# Reading the interface between a helical minibinder and a DUF1048 protein

The starting design is an 87-residue helical minibinder, modelled against a DUF1048 domain-containing protein from Aeromicrobium marinum.

Target sequence: MTMFLTRMLADKRRYRQYRAAVHELPESHRAAVTALERYFHTAGMISDGQVVLTMLDDLLDLFRSAAAAGSSVHDVVGDDPIEFAEAFLGNYDEGRWIVKERTRLLAAIRAAT

Starting binder sequence: SVKDKIEALLQELVEVGDADDPEKYIKAVKKVLKELAKLLDDTDDEDEIDDILDAIMFLNQIMYQVEKNGKVMSKSELKELIEDFLA

This is the structural model for those sequences.
Amino acid sequence: MTMFLTRMLADKRRYRQYRAAVHELPESHRAAVTALERYFHTAGMISDGQVVLTMLDDLLDLFRSAAAAGSSVHDVVGDDPIEFAEAFLGNYDEGRWIVKERTRLLAAIRAAT
Amino acid sequence: SVKDKIEALLQELVEVGDADDPEKYIKAVKKVLKELAKLLDDTDDEDEIDDILDAIMFLNQIMYQVEKNGKVMSKSELKELIEDFLA
């Protein structure tokens, strides 16, 4: 079994554990985490699997802590869920393609001036 | 079933194994990701949602490896990876 296949299978197991924990949240918090996760998968840049899983675990912990404290989804994400989602993704910039593209743009513009 | 649809979509990727063009491979993966997103839109069932998101996560990791390394898996490697994922 290649190193690649072994890592992918371990990532799958860790991901399934994360989803199982999401299911234990109150319905509103579970729906919010799932919606944010979809946003990250479909709108975000490709990242290393360990970075993605760390981000998702941190997202889960944030909503789990909120649920335990009696805080609502709105208390967590505020009035602008897109702003919240982008700020959250910003904590994981080193694993995102967009950071590389921003660096390329800055370098190219600097060279042209 | 959703599982059957996911399997069919992932098997489409086996056809692009051994391709020398990573861009063609990435395009095929993005097409499957679009189809998975459509399946996600059509369901409120938690087990189906988990299966679809699992497949999306899997394909994003494949796409990351292709873009990062500039390398496309062989057809046999891709078939093995997909079979193990589906098990």

The binder's helix 3 runs along the target, pairing acidic side chains with the target's Lys12, Arg16, Arg19 and Arg30 and laying nonpolar ones against its Met8, Tyr15 and His41. Helix 2 meets the target's Arg38, while helix 4 covers the target's Leu5 and Met8.

All structures and outcomes here come from a structural model, so they are plausible predictions that no experiment has checked. Each design adds substitutions to the current lead, the best design so far, and is compared with it. Substitutions always refer to the binder.

## Helix 3 and its flanking contacts

L53I+Q65D+D84E is far inferior to the starting design by the score. In helix 3, the binder's Leu53 lies against the target's Tyr15 and Arg19; isoleucine keeps Tyr15 but trades Arg19 for the target's Glu37 and His41. The other new side chains keep their predecessors' partners, the target's Phe4 and Leu5. Isoleucine branches close to the backbone and may fit poorly here, although the three substitutions cannot be separated.

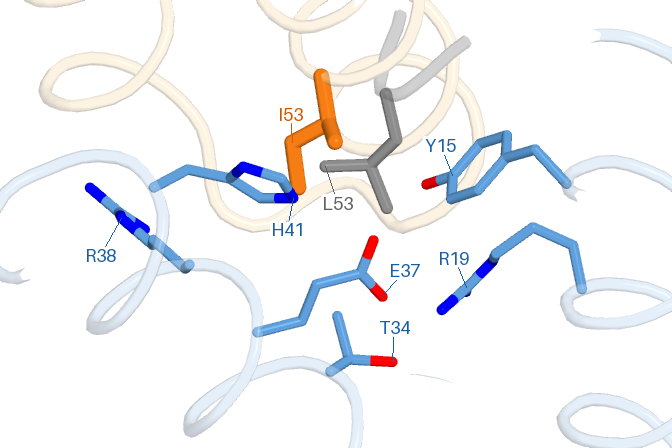
L53I is shown near the target's Tyr15, Arg19, Glu37 and His41, with the old side chain gray, the new one orange and target residues blue. Throughout, dashed lines are the polar contacts of just the one model drawn; the text goes by what most predictions agree on, which may be fewer bonds.

N60K comes out behind in the prediction. The binder's Asn60, in helix 3, only grazes the target's His41 and Ile46, whereas lysine forms a hydrogen bond with His41. However, the binder shifts and loses salt bridges to the target's Lys12 and Arg16. The longer side chain apparently gains its bond at the expense of the overall fit.

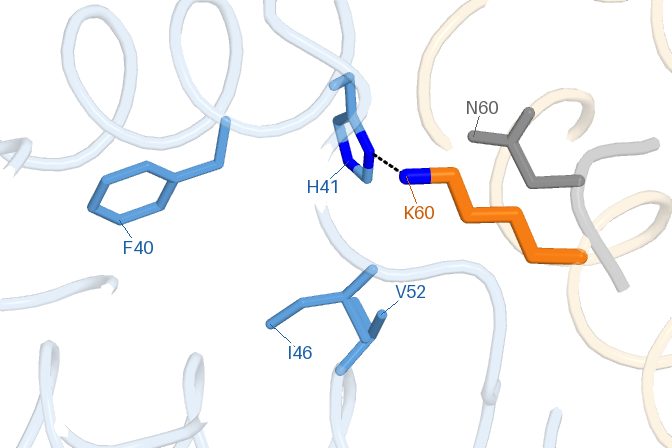
N60K is shown with the target's Phe40, His41, Ile46 and Val52.

A37D+E46Y+D54V is superior by the score and becomes the current lead. In helix 2, the binder's Ala37 hardly reaches the target's Arg38, while aspartate adds a salt bridge and a backbone hydrogen bond to it. In helix 3, Tyr46 gives up glutamate's salt bridge to the target's Arg30, but still rests against that residue and His23 and hydrogen-bonds to the target's Glu27. The binder's Val54 likewise gives up salt bridges, to the target's Lys12 and Arg16, while staying against Tyr15 and Arg16.

The long stems of charged residues offer nonpolar surface, which may explain why these exchanges are affordable. No one substitution can take the credit.

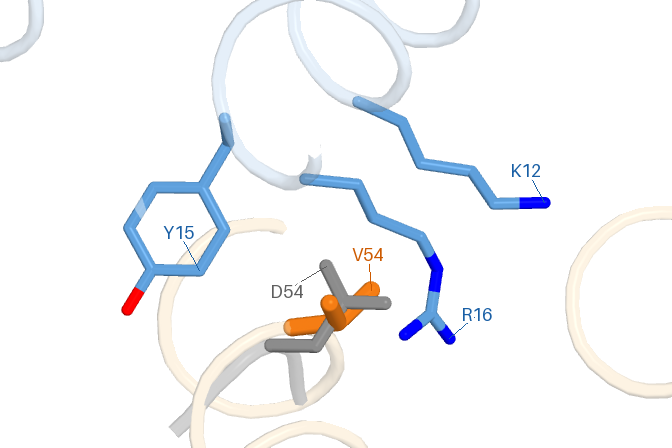
D54V is shown with the target's Lys12, Tyr15 and Arg16.

V54S+F58I+Y64K, all in helix 3, falls behind the current lead in the prediction. Serine retains the target's Tyr15 but loses Arg16, and isoleucine keeps phenylalanine's contacts with the target's Met8 and Lys12. The binder's Tyr64 covers the target loop at Ile46, Ser47 and Asp48; lysine keeps only Ser47 and reaches the target's Trp97. Reduced nonpolar coverage is a plausible shared cause.

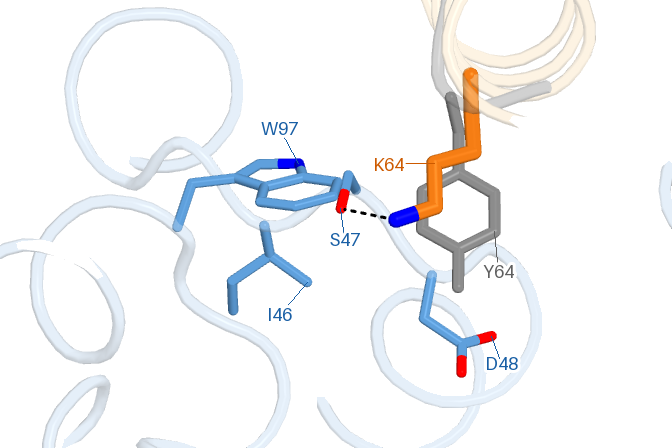
Y64K is shown with the target's Ile46, Ser47, Asp48 and Trp97.

V54I is about level with the current lead by the score and is not kept. Isoleucine meets the same target residues as valine, Tyr15 and Arg16. This site seems to accept either branched nonpolar side chain, with no evident return on the extra carbon.

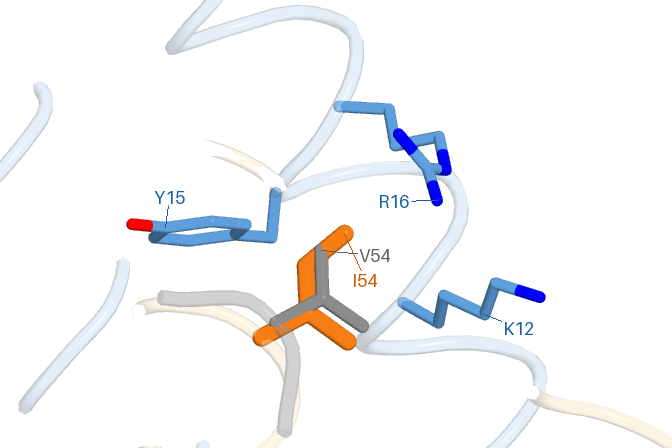
V54I is shown with the target's Lys12, Tyr15 and Arg16.

Q61Y is inferior by the score. The binder's Gln61, in helix 3, touches the target's Met8 and Gly49 and hydrogen-bonds to its Asp11. Tyrosine preserves all of this and adds the target's Phe4, but the binder's Asp84 loses a salt bridge to the target's Lys12. The local contacts do not explain the decline, though a rigid ring could disturb the fit farther away.

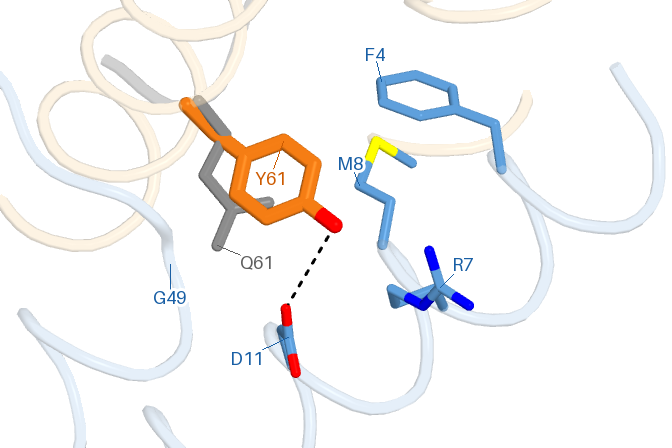
Q61Y is shown with the target's Phe4, Arg7, Met8, Asp11 and Gly49.

M57F+Q65H comes out roughly even in the prediction, so the current lead stands. Midway along helix 3, Met57 now touches only the target's Tyr15, while phenylalanine also reaches the target's Asp11, Gly49, Val52 and Leu53. Histidine, like the glutamine it replaces, rests on the target's Phe4. Elsewhere a hydrogen bond to the backbone of the target's Gly49 appears, but one to its His41 and a contact with its Ile46 disappear. Gains and losses may cancel.

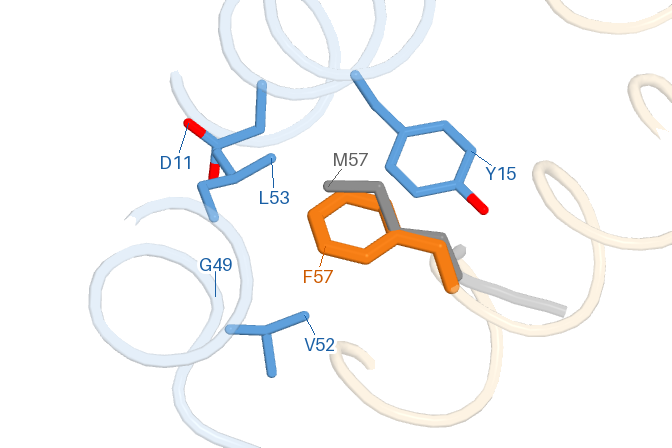
M57F is shown with the target's Asp11, Tyr15, Gly49, Val52 and Leu53.

## The surface around the target's Tyr15 and Arg38

L53V comes out far behind in the prediction. Valine keeps the target's Tyr15 but exchanges Arg19 for His41, and the binder moves. Its Asp37 and Asp41 lose their salt bridges to the target's Arg38, which pairs with the binder's Asp44 instead. Because this substitution stands alone, it suggests that the side chain at binder position 53 helps set the placement of the whole interface.

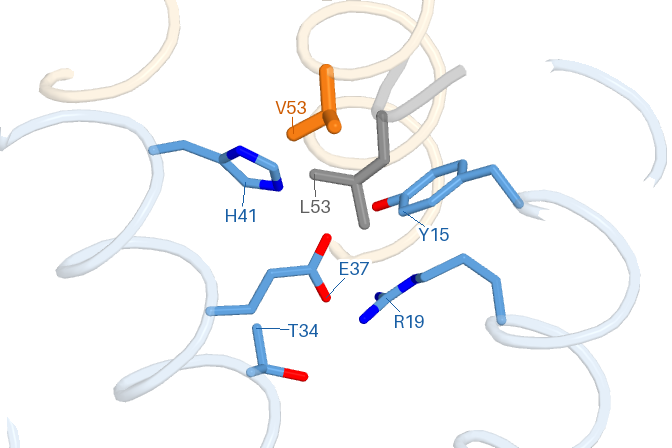
L53V is shown with the target's Tyr15, Arg19, Thr34, Glu37 and His41.

L53A+I62K is far inferior by the score. The model finds no reliable placement for this binder, so its contacts cannot be read. Alanine removes most of the leucine that lay against the target's Tyr15 and Arg19, while lysine puts a charge where helix 3's Ile62 touched the target's Met8. Either could be damaging.

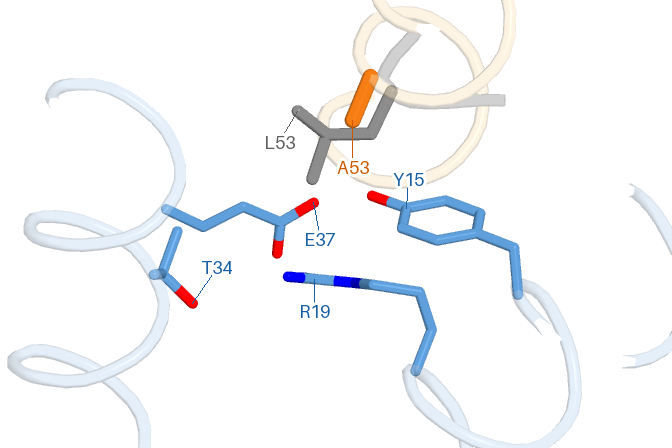
L53A is shown with the target's Tyr15, Arg19, Thr34 and Glu37.

L53M+Y64F+E67H is comparable to the current lead by the score and is set aside. Methionine holds the target's Tyr15 and reaches Arg38 in place of Arg19. Phenylalanine retains tyrosine's contacts with the target loop and adds the target's Trp97, which histidine at the end of helix 3 also meets more fully than glutamate did.

Losing the Arg19 contact is therefore not always costly. What leucine and methionine share, unlike isoleucine, valine and alanine, is length without branching next to the backbone, and this may be what binder position 53 needs.

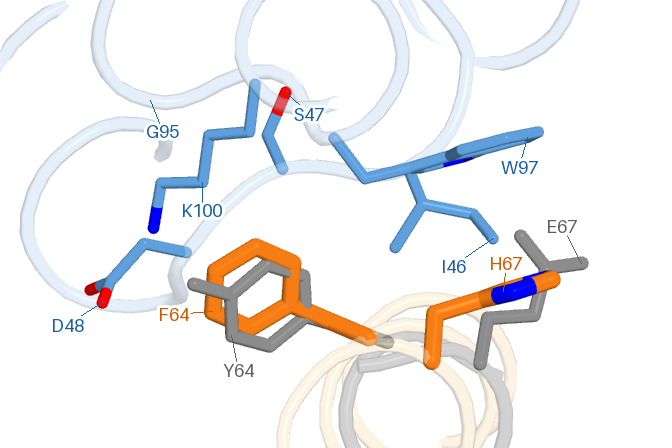
Y64F+E67H is shown with the target's Ile46, Ser47, Asp48, Trp97 and Lys100.

L40A leaves the prediction essentially unchanged and is not carried forward. The binder's Leu40, in helix 2, leans on the target's Arg38, which alanine scarcely reaches. The binder's Gln61 also switches its hydrogen bond from the target's Asp11 to the backbone of Gly49. The leucine seems dispensable, perhaps because neighbouring aspartates already hold the arginine.

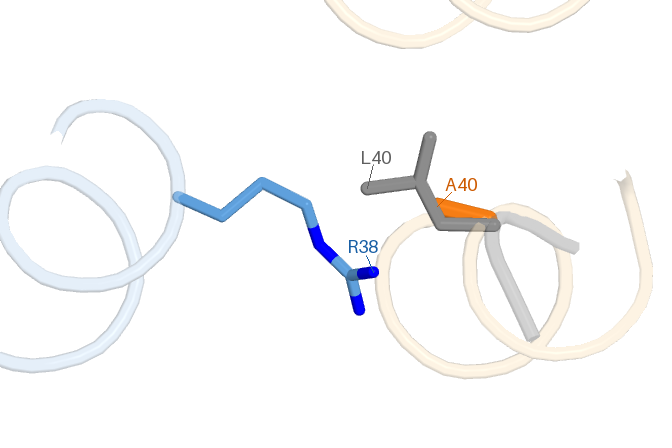
L40A is shown with the target's Arg38.

## The target's N-terminal helix and the loop around Gly49

D84I+A87N comes out ahead in the prediction and becomes the current lead. In helix 4, Asp84 touches the target's Leu9 and forms a salt bridge with its Lys12. Isoleucine loses that bridge but keeps a backbone hydrogen bond to Lys12 and spreads over the target's Met1, Leu5 and Leu9. The binder's Gln61 and Ile62 also gain contact with the target's Phe4.

At the binder's C-terminus, Asn87 only brushes the target's Lys12, where alanine had no lasting contact. Covering the nonpolar patch is thus the likelier source of the gain, though neither substitution is tested alone.

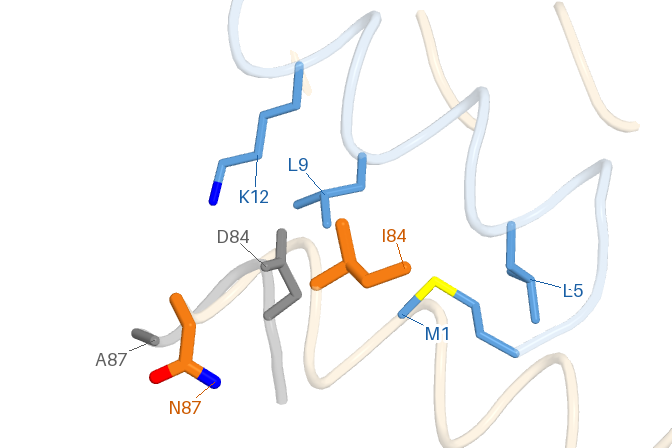
D84I+A87N is shown with the target's Met1, Leu5, Leu9 and Lys12.

D37A+Q61E+E67D is inferior by the score. Alanine gives up aspartate's salt bridge and backbone hydrogen bond to the target's Arg38. In the current lead, the binder's Gln61 hydrogen-bonds to the backbone of the target's Ser47 and Gly49; glutamate keeps only the Gly49 bond and brings negative charge close to the target's Asp48. The binder's shortened Asp67 loses glutamate's faint contacts with the target's Ile46 and Trp97. Both the lost attraction and the new repulsion could contribute.

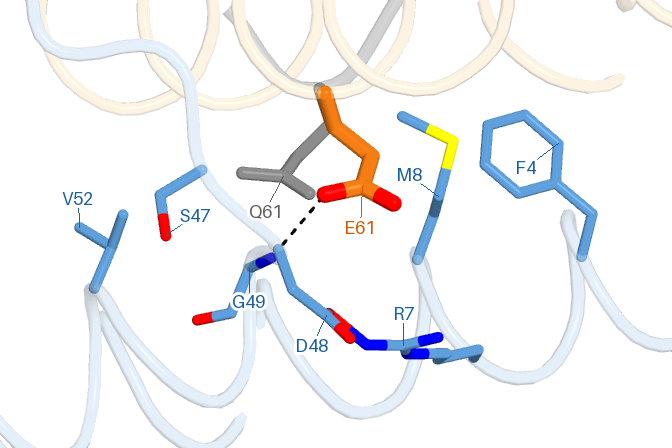
Q61E is shown with the target's Phe4, Met8, Ser47, Asp48 and Gly49.

M57F, now on its own, is superior by the score and becomes the current lead. Methionine touches the target's Asp11 and Tyr15, and phenylalanine extends this to the target's Met8, Gly49, Val52 and Leu53. The ring appears to fill a largely nonpolar hollow, and the design gains even though the binder's Lys3 now sits near the target's like-charged Arg16. The earlier even result involved both Q65H and a different lead, so either could have masked the benefit.

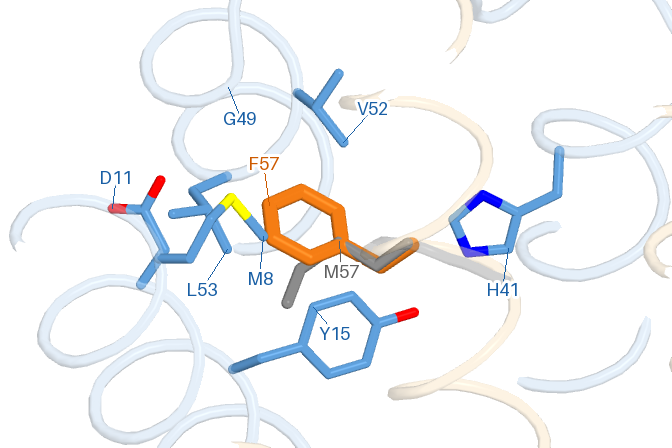
M57F is shown with the target's Met8, Asp11, Tyr15, Gly49, Val52 and Leu53.

L40K+N60H+Q61Y comes out far behind in the prediction. Lysine replaces leucine's contact with the target's Arg38 by a nearby positive charge, and the binder's Asp41 loses its salt bridge there. Histidine leans on the target's His41, which asparagine only skimmed. Tyrosine touches the target's Met8 and Gly49 but lacks glutamine's hydrogen bonds to the loop backbone. Repulsion and lost bonds probably combine, and Q61Y has already fared poorly alone.

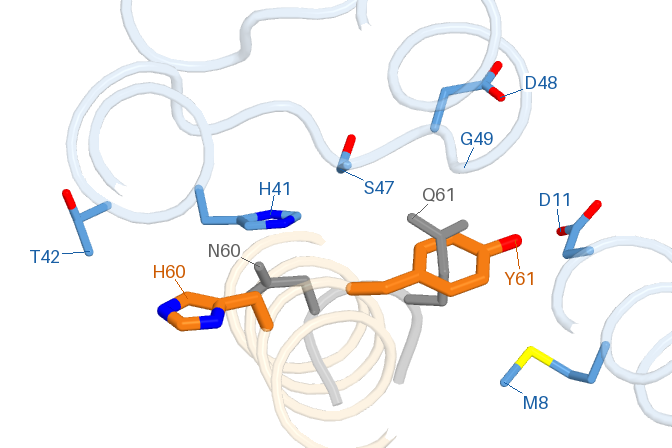
N60H+Q61Y is shown with the target's Met8, His41, Ser47, Asp48 and Gly49.

Q61H+I84L is far inferior by the score. Histidine keeps the target's Phe4, Met8 and the bond to Gly49, but loses the bond to Ser47. Leucine retains the target's Leu9 and the backbone bond to Lys12, while exchanging Met1 and Leu5 for Met8. The binder's Phe57 also loses the target's Met8. Side-chain shape seems to matter even in these modest changes, though the cost cannot be divided between them.

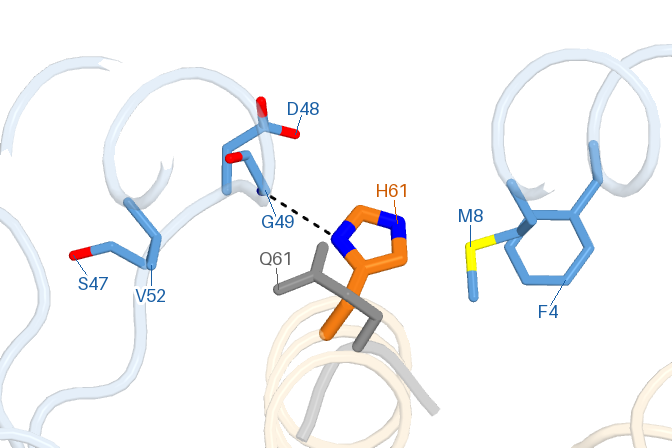
Q61H is shown with the target's Phe4, Met8, Ser47, Asp48 and Gly49.

E77N+F85E, both in helix 4, ends far behind in the prediction. The binder's Glu77 lies along the target's Thr2 and Leu5, whereas asparagine touches only Met1. Glutamate at position 85 keeps phenylalanine's backbone hydrogen bond to the target's Lys12 and adds a salt bridge. Yet the binder's Phe57 and Phe58 lose the target's Met8 and Lys12, respectively. The removed ring may support the binder's own packing, a role that a salt bridge would not replace.

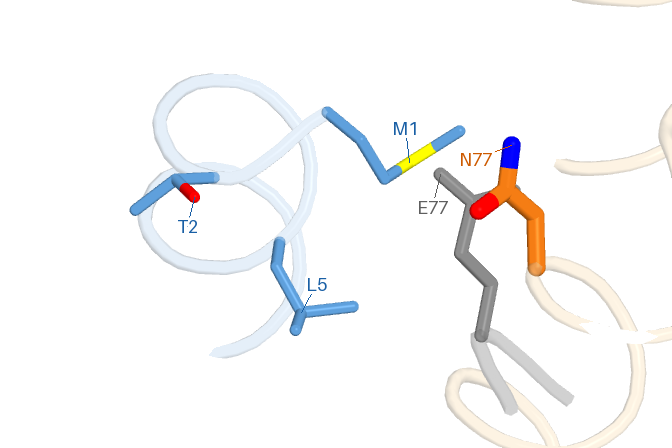
E77N is shown with the target's Met1, Thr2 and Leu5.

## The whole interface

The best design overall carries A37D+E46Y+D54V+M57F+D84I+A87N. It is far superior to the starting design by the score, and its interface is predicted with confidence.

Final binder sequence: SVKDKIEALLQELVEVGDADDPEKYIKAVKKVLKELDKLLDDTDDYDEIDDILVAIFFLNQIMYQVEKNGKVMSKSELKELIEIFLN

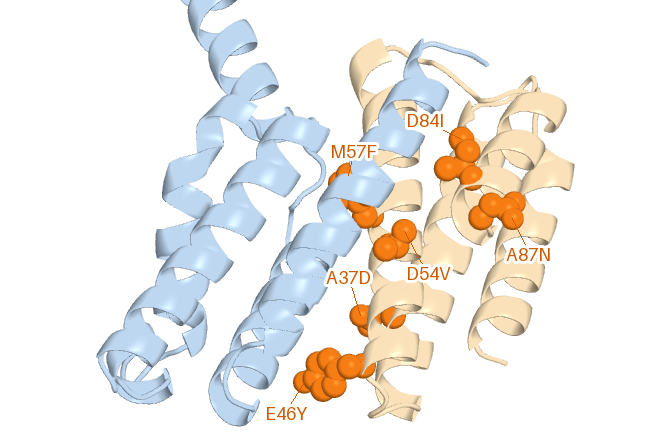
The final complex is shown with the target pale blue, the binder pale orange and the side chains that differ from the start as orange spheres.

The predictions favor a nonpolar centre on helix 3. Binder position 53 suits leucine, or possibly methionine, against the target's Tyr15. Position 54 accepts valine or isoleucine, and position 57 favors phenylalanine between the target's Met8, Tyr15 and Val52. Beside these, the favored choices are glutamine at binder position 61, bonding to the target's loop backbone, and an aromatic ring at 64 over that loop.

With less certainty, since these positions changed in groups, the predictions favor isoleucine at binder position 84 over the target's Met1, Leu5 and Leu9, and keeping the binder's Tyr46, Glu77 and Phe85. Around the edge, the final design pairs its Asp37 and Asp41 with the target's Arg38, its Asp50 with Arg19 and its Asp51 with Arg16.

The predictions argue against short or beta-branched side chains at binder position 53, lysine at 60, and rings or an acid at 61. They also suggest avoiding positive charge beside the target's Arg38, and judging any new hydrogen bond or salt bridge by what happens to the packing around it.